Side-chain replacements in a nanobody designed against an anti-sigma factor antagonist

The target was the anti-sigma factor antagonist of a Rhodocyclaceae bacterium.

Target sequence: MNVSTSTRDTVATIRLQGRFDFSVHREFREAVKSAVSASAVREIEIDLSAVSYMDSSALGMLLLSRENAATERKTVVLVRPAENVRQVLEVANFHKLFTIR

Starting nanobody, numbered sequentially rather than by an antibody scheme: QVQLQESGGGLVQAGGSLRLSCAASGNTFIIGKMGWYRQAPGKERELVASISRDGSTNYADSVKGRFTISRDNAKNTVYLQMNSLKPEDTAVYYCAAGPAGLDFPPEFHPDFVLYWGQGTQVTVSS

Predicted structure:
């Protein structure tokens, strides 16, 4: 599982690769904290295109990222989930909580 | 959004008891573990007790045997029964709620808190 971050203009992108489960929580939390702390950033994209598996702990981590960003008036969007990940997000009603592109 | 509303704080003599309540409202389906933190003047906020949806509990050493946390999932409400109160228990007590899916660290670390209450003052006089 790999977590990488890049920033362009006002958008920070956190890219996840592999299994998105509790084992990555420290790396993910640190990436989110860095993006939330960056004064130029207004939107945080969580890129799910390389995520092969996602469980309930990942859903909890996504919820935390949304709330942490909101304290600094920043938004979190979920981008490019594969079909299996998309189904997990839809069953959890995340389309009502996040913009998913 | 979820809102947490504490009640039950107040002034009590040492040796007395208080019962705190925290009701969660709004999108409560995203709430997992709940608990209580406290912050005394000049000190860092510390975990007092936590309870998972399945009823599993965790307590700070300083309150074990004196405080009991309980939870009514149907009402989305958590309670803290505080017995044998000491002046050292004087603090603002904050309700905390974490996200569904993160019940599995046994302690309720503040990095996993999704929502905080506004706090309720507990003052224990000697």
């Amino acid at each position: 599982m790999n977590v990488s971050t890049s920033t362009r203009d006002t958008v920070a992108t956190i890219r996840l690769q592999g299994r998105f489960d509790f084992s990555v929580h420290r790396e993910f939390r640190e990436a989110v904290k860095s993006a939330v702390s960056a004064s130029a950033v207004r939107e945080i994209e969580i890129d799910l295109s390389a995520v092969s598996y996602m469980d309930s702990s990942a859903l909890g981590m996504l919820l935390l990222s949304r709330e942490n960003a909101a304290t600094e008036r920043k938004t979190v969007v979920l981008v490019r989930p594969a079909e299996n990940v998309r189904q997990v997000l839809e069953v959890a009603n995340f389309h009502k909580l996040f913009t998913i592109r | 959004q979820v809102q947490l509303q504490e009640s039950g704080g107040g002034l009590v003599q040492a040796g007395g008891s208080l019962r705190l309540s925290c009701a969660a409202s709004g999108n409560t389906f995203i709430i997992g573990k709940m608990g209580w933190y406290r912050q005394a003047p000049g000190k860092e906020r510390e975990l007092v007790a936590s309870i998972s949806r399945d009823g599993s509990t965790n307590y700070a050493d300083s309150v074990k045997g004196r405080f009991t946390i309980s939870r009514d999932n149907a009402k989305n409400t958590v309670y803290l029964q505080m017995n044998s109160l000491k002046p050292e228990d004087t603090a603002v007590y904050y309700c905390a709620a974490g996200p569904a899916g993160l019940d599995f660290p046994p302690e309720f670390h503040p990095d996993f808190v999704l929502y905080w209450g506004q706090g309720t003052q507990v003052t224990v006089s000697s």

All structures and binding effects here were computed, and only experiments could confirm them.

Bearing the L102->T replacement, the first mutant was predicted to bind less strongly than the starting design, which remained the incumbent. In the binder's CDR3 loop, L102 had rested against target F22, S57, G60 and M61. Threonine is shorter and carries a hydroxyl, so it probably covered this largely nonpolar patch less well. The mutant could not be placed reliably on the target, so that inference rested on the old contacts alone.

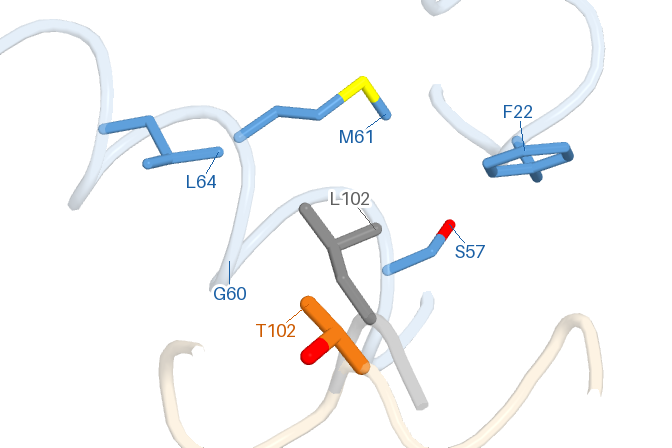
Binder L102->T, with the old side chain in gray, the new one in orange, and target F22, S57, G60, M61 and L64 in blue. Throughout, dashed lines are the polar contacts of just the one model drawn; a bond that most other predictions lack is treated as absent in the text.

In the prediction, G101->R + P105->R + L114->Y left the binder holding the target far less tightly. All three positions lay in CDR3, where G101 had grazed target S56 and S57, P105 had leaned on target F22, and L114 had met target L64 and E67. No dependable binding arrangement emerged. Three larger side chains, two of them charged, may have crowded the interface, but their effects could not be separated.

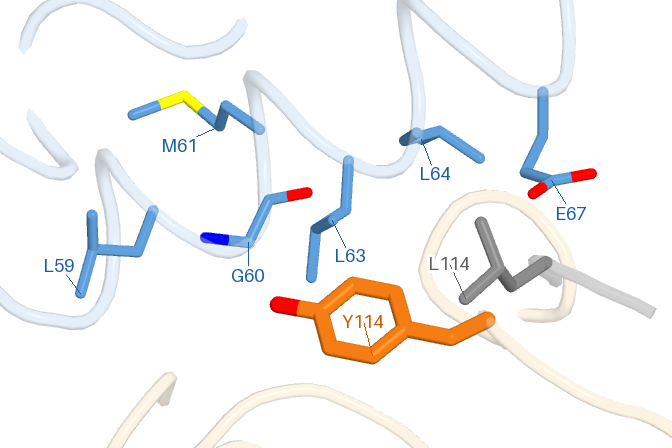
The binder's L114->Y replacement beside target residues including L63, L64 and E67.

As a result of L102->Q, predicted affinity toward the target fell. Glutamine has more reach than threonine, yet the binder's placement was again uncertain. With two polar residues of different lengths both falling short, the likelier explanation was that the patch around target F22 and G60 preferred a nonpolar partner.

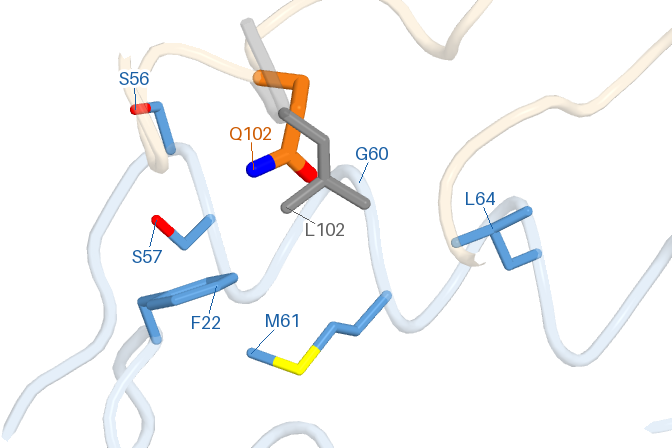
Binder L102->Q, shown with target F22, S56, S57, G60, M61 and L64.

All told, the F29->S + G101->K + L102->K mutant was expected to bind far more weakly. Binder F29, in CDR1, had only brushed target A92, while the two lysines went into the stretch of CDR3 facing target S56, S57 and G60. The modelled complex was too uncertain to supply new contacts. Burying a charge where leucine had sat would plausibly be costly, although the other two replacements could also have contributed.

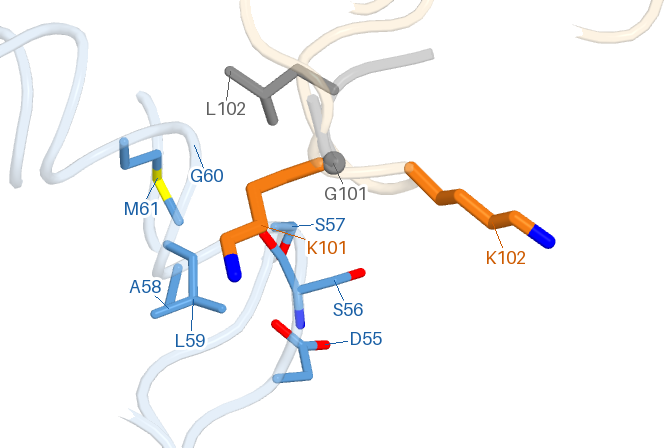
Binder L102->K + G101->K, with the mutant overlaid on the earlier design's pose beside target D55 through M61.

Introduced into the incumbent, F29->W produced a large gain in predicted binding. Where phenylalanine had just reached target A92, tryptophan lay against target N93 and L97, its larger ring system apparently spanning a gap. Contacts also appeared in CDR3: binder F104 settled against target F22, and binder Y115 formed a hydrogen bond to target E67. One replacement in CDR1 thus seemed to improve the seating of another loop. This mutant became the incumbent, and W29 was carried forward.

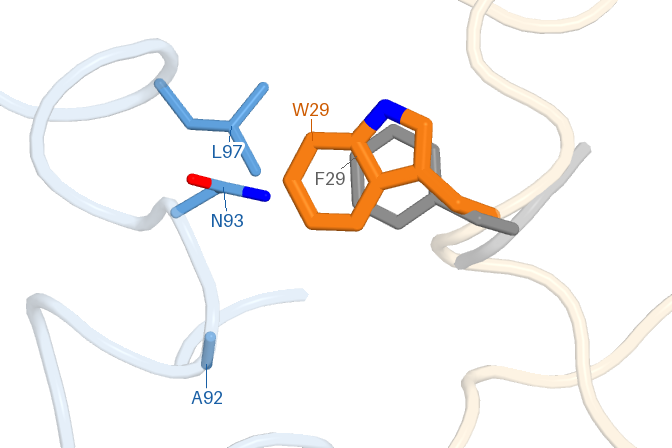
Binder F29->W alongside target A92, N93 and L97.

With F112->L in CDR3, the binder was computed to bind less strongly than the new incumbent. Binder F112 had pressed against target F22, whereas leucine gave up that contact and only skimmed target L64. Since both side chains are hydrophobic, the loss suggested that the reach or flat face of the aromatic ring mattered here.

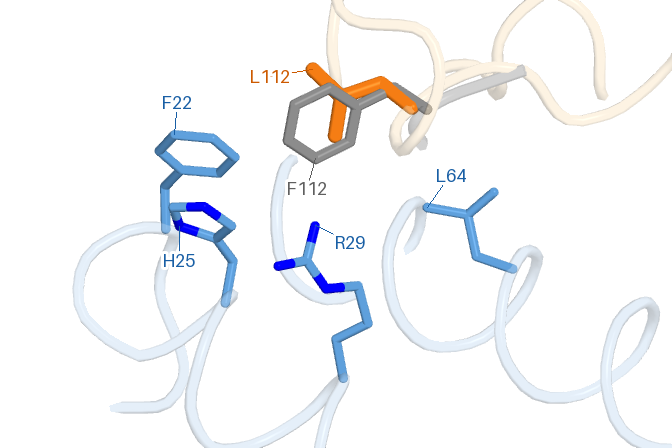
Binder F112->L with target F22, H25, R29 and L64.

As modelled, P105->K + L114->G + Y115->G left the binder attached far less tightly, and in a different orientation. Binder P105 had touched target F22, L114 had lain across target L63, L64 and E67, and Y115 had hydrogen-bonded to that same glutamate. Afterwards K105 and G115 had no consistent partner, and G114 merely brushed target N93. Glycines remove side-chain surface and loosen the backbone, which may have unseated the loop, though the lysine could have shared the blame.

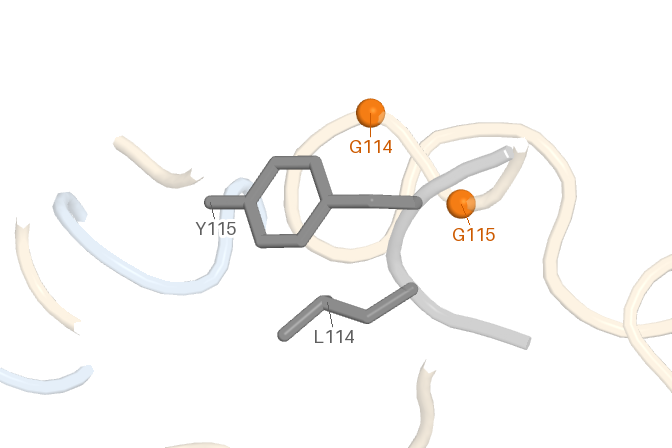
Binder L114->G + Y115->G, with the old binder overlaid on the new pose and no target residue near enough to draw.

As a result of I30->M + A100->H + F112->H, much of the predicted affinity was lost. Binder I30, in CDR1, had contacted target L63. In CDR3, A100 had lightly touched target S56, G60 and L63, and F112 had met target F22. The mutant had no trustworthy placement. Polar histidine rings may have suited these mostly nonpolar surroundings poorly, but none of the three replacements was tested alone.

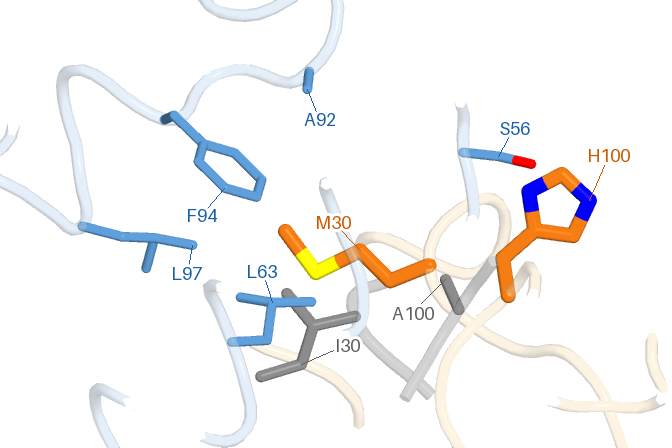
Binder I30->M + A100->H near target S56, L63, A92, F94 and L97.

Overall, the P105->V mutant was predicted to bind more weakly. Proline had sat against target F22, while valine found no lasting contact with the target. The two are similar in size, but proline's ring also restrains the backbone, and in this version of CDR3 that restraint may have helped hold the position against the target.

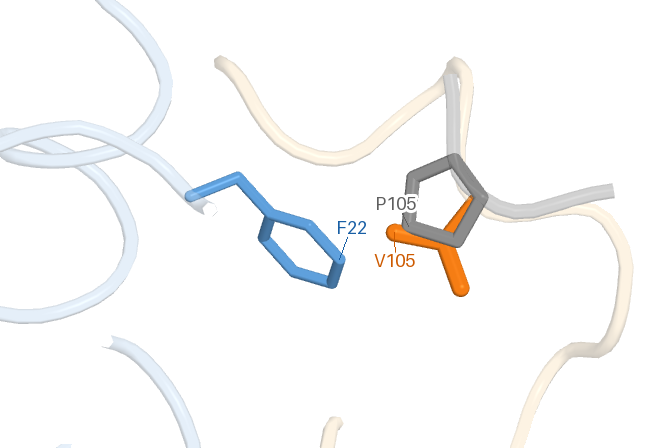
Binder P105->V and target F22.

Made in the incumbent, L102->Y + F104->H + F112->L produced a large loss in computed binding. Binder Y102 kept leucine's contacts with target F22 and S57 but lost the one with G60. H104 did not maintain phenylalanine's contacts with target F22 and S57, and L112 traded F22 for glancing touches on target H25 and L64. The binder's cover over target F22 had thinned, a plausible cause. F112->L had already been unfavorable alone, but the share of each replacement here was unknown.

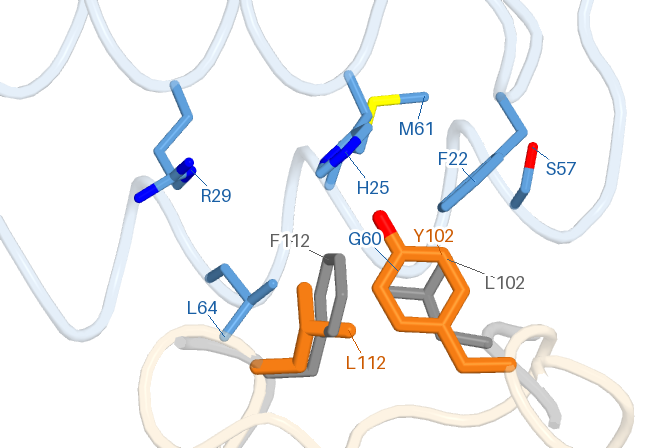
Binder L102->Y + F112->L among target residues including F22, H25, S57, G60 and L64.

Carrying F104->I, the binder was expected to bind far less strongly. Phenylalanine had lain against target F22 and S57, whereas isoleucine made no persistent contact, and the hydrogen bond from binder Y115 to target E67 disappeared as well. Isoleucine branches close to the backbone and may have disturbed the shape of CDR3, which would account for an effect so far along the loop.

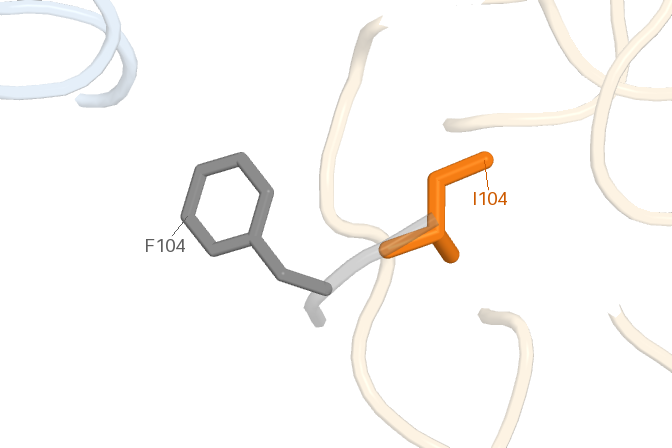
Binder F104->I, with the old binder superimposed on the new pose and no target residue close enough to show.

The prediction for A100->L had the binder holding the target more tightly. Alanine's methyl group had made only marginal contact with target S56, G60 and L63, while leucine nestled against target L59 and L63. These two leucines lie about a helical turn apart, and the longer side chain probably buried nonpolar surface that alanine had left open. The mutant became the incumbent, now carrying W29 and L100.

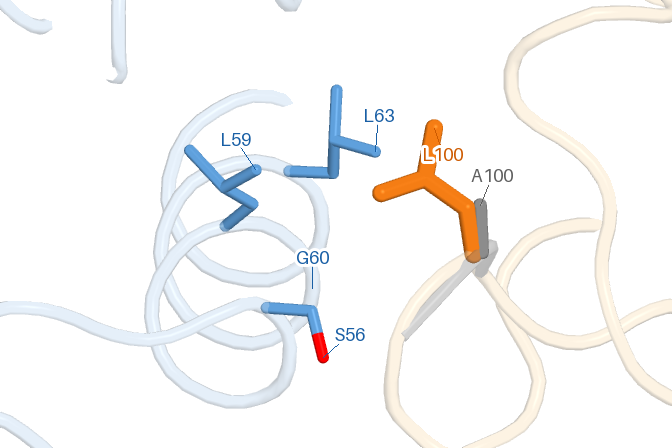
Binder A100->L beside target S56, L59, G60 and L63.

As a result of F104->H, predicted affinity was essentially neither gained nor lost, and the incumbent was kept. Histidine did not sustain the contacts of binder F104 with target F22 and S57, so the contacts did not explain the outcome. They appeared dispensable, at least with L100 present. A flat ring may have preserved the loop's shape better than isoleucine did, although the two were tried in different incumbents.

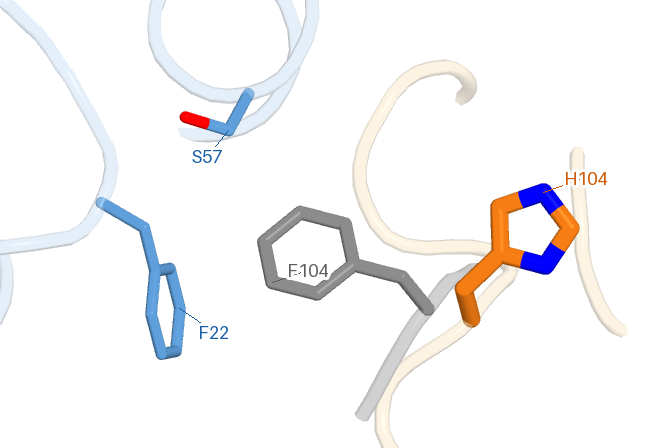
Binder F104->H with target F22 and S57.

All told, the P99->G + F112->H + L114->I mutant was computed to bind far more weakly. Binder P99, early in CDR3, had fitted against target G60, L63 and L64. L114 had covered L63, L64 and E67 on the same target helix, and F112 had touched target F22. No convincing complex was obtained. A more flexible backbone at 99, a more polar ring at 112 and altered branching at 114 were all possible causes.

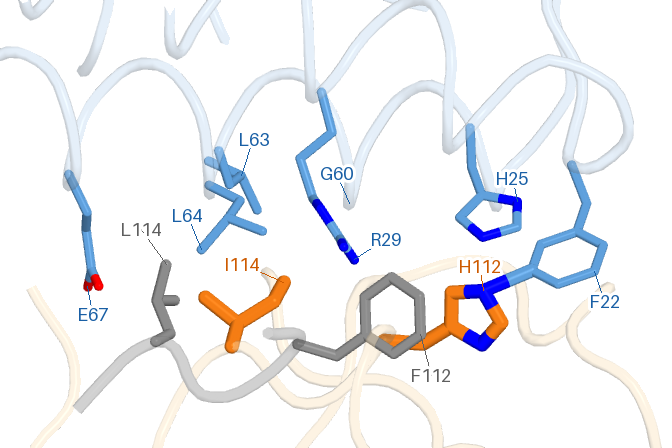
Binder L114->I + F112->H with target residues including F22, H25, L63, L64 and E67.

Introduced together into the incumbent, L102->M + F104->H + P105->V produced a gain in predicted binding. Methionine, nonpolar and flexible, kept leucine's contacts with target F22, S57 and G60. Binder H104 gave up target F22 and only grazed S56 and S57, while V105 rested against target F22 as proline had. The new interactions came from the unchanged binder G101, whose backbone formed hydrogen bonds to target S56 and to the backbone of target S57.

In earlier incumbents, P105->V alone had been unfavorable and F104->H about neutral, and L102->M was never tried alone. The gain therefore belonged to the combination, which perhaps let the loop settle with its backbone better aligned to the target. All three replacements passed into the new incumbent.

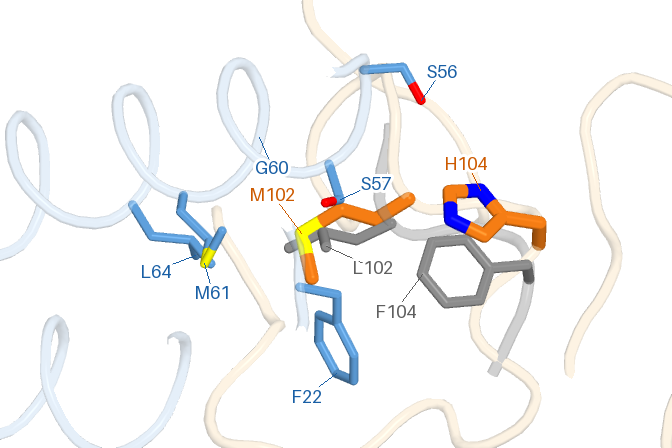
Binder L102->M + F104->H near target F22, S56, S57, G60, M61 and L64.

Bearing P99->F, the binder was predicted to bind far less strongly, and its position on the target became unclear. Proline had occupied the spot over target G60, flanked by L63 and L64. A glycine in a helix leaves a shallow hollow that allows close approach, and phenylalanine was probably too bulky for it. Losing proline's rigidity may also have mattered, as it may have in the mutant containing P99->G.

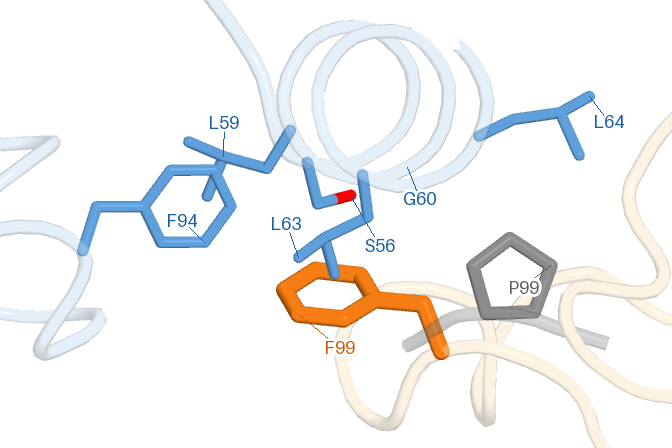
Binder P99->F with target S56, L59, G60, L63, L64 and F94.

By the computed estimate, I30->T + F112->H + Y115->S left the binder holding the target less tightly. Binder T30 sat against target L63, where isoleucine had been only skimming L63 and L97. H112 kept target F22 but lost H25, and S115 lost both tyrosine's hydrogen bond and its close contact with target E67. Serine also has a hydroxyl, but presumably on too short a side chain to reach. Either CDR3 replacement could have explained the decline, and an effect of T30 was not excluded.

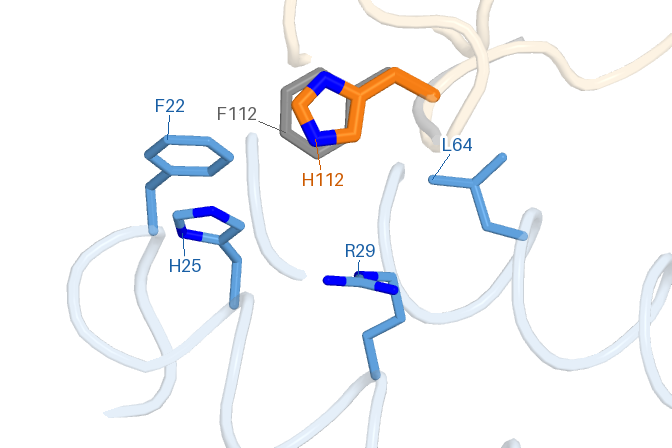
The binder's F112->H replacement beside target F22, H25, R29 and L64.

The best design overall carried F29->W + A100->L + L102->M + F104->H + P105->V. It was predicted to bind far more strongly than the starting nanobody, and its interface was modelled with confidence.

Final sequence: QVQLQESGGGLVQAGGSLRLSCAASGNTWIIGKMGWYRQAPGKERELVASISRDGSTNYADSVKGRFTISRDNAKNTVYLQMNSLKPEDTAVYYCAAGPLGMDHVPEFHPDFVLYWGQGTQVTVSS

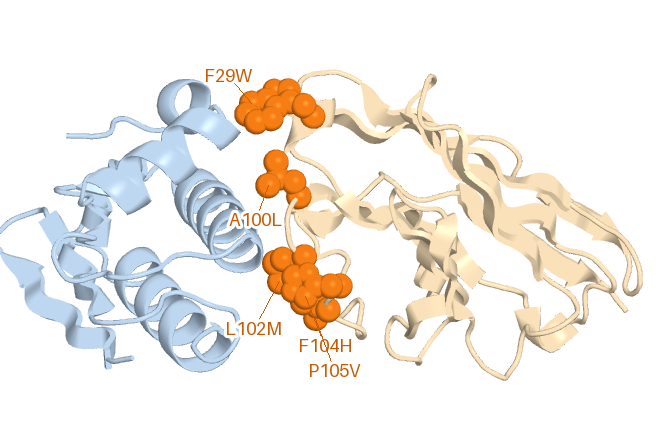
The whole final complex, with the target in pale blue, the binder in pale orange, and side chains that differ from the start as orange spheres.

The predictions favored a binder that laid nonpolar CDR3 side chains along the target helix bearing L59, G60, L63 and L64, and around target F22. On the binder, that meant a compact proline at 99, leucine rather than alanine at 100, leucine or methionine at 102, and phenylalanine at 112. Leucine at 114 also lay on that helix, though it was never replaced alone. In CDR1, tryptophan at 29 reached target N93 and L97 and gave the largest predicted gain.

Polar contacts bordered this core in the favored design: the backbone of binder G101 bonded to target S56 and S57, binder Y115 bonded to target E67, and binder D111, never varied, formed a salt bridge with target R29. Binder positions 104 and 105 depended on context, with phenylalanine or histidine accepted at 104, and valine at 105 favored only alongside M102 and H104. The predictions argued against polar side chains at 102, a bulky ring at 99, isoleucine at 104 and leucine at 112. Less certainly, because the evidence came from combined replacements, they also argued against positive charges at 101, 102 or 105 and against cutting back the side chains at 114 and 115.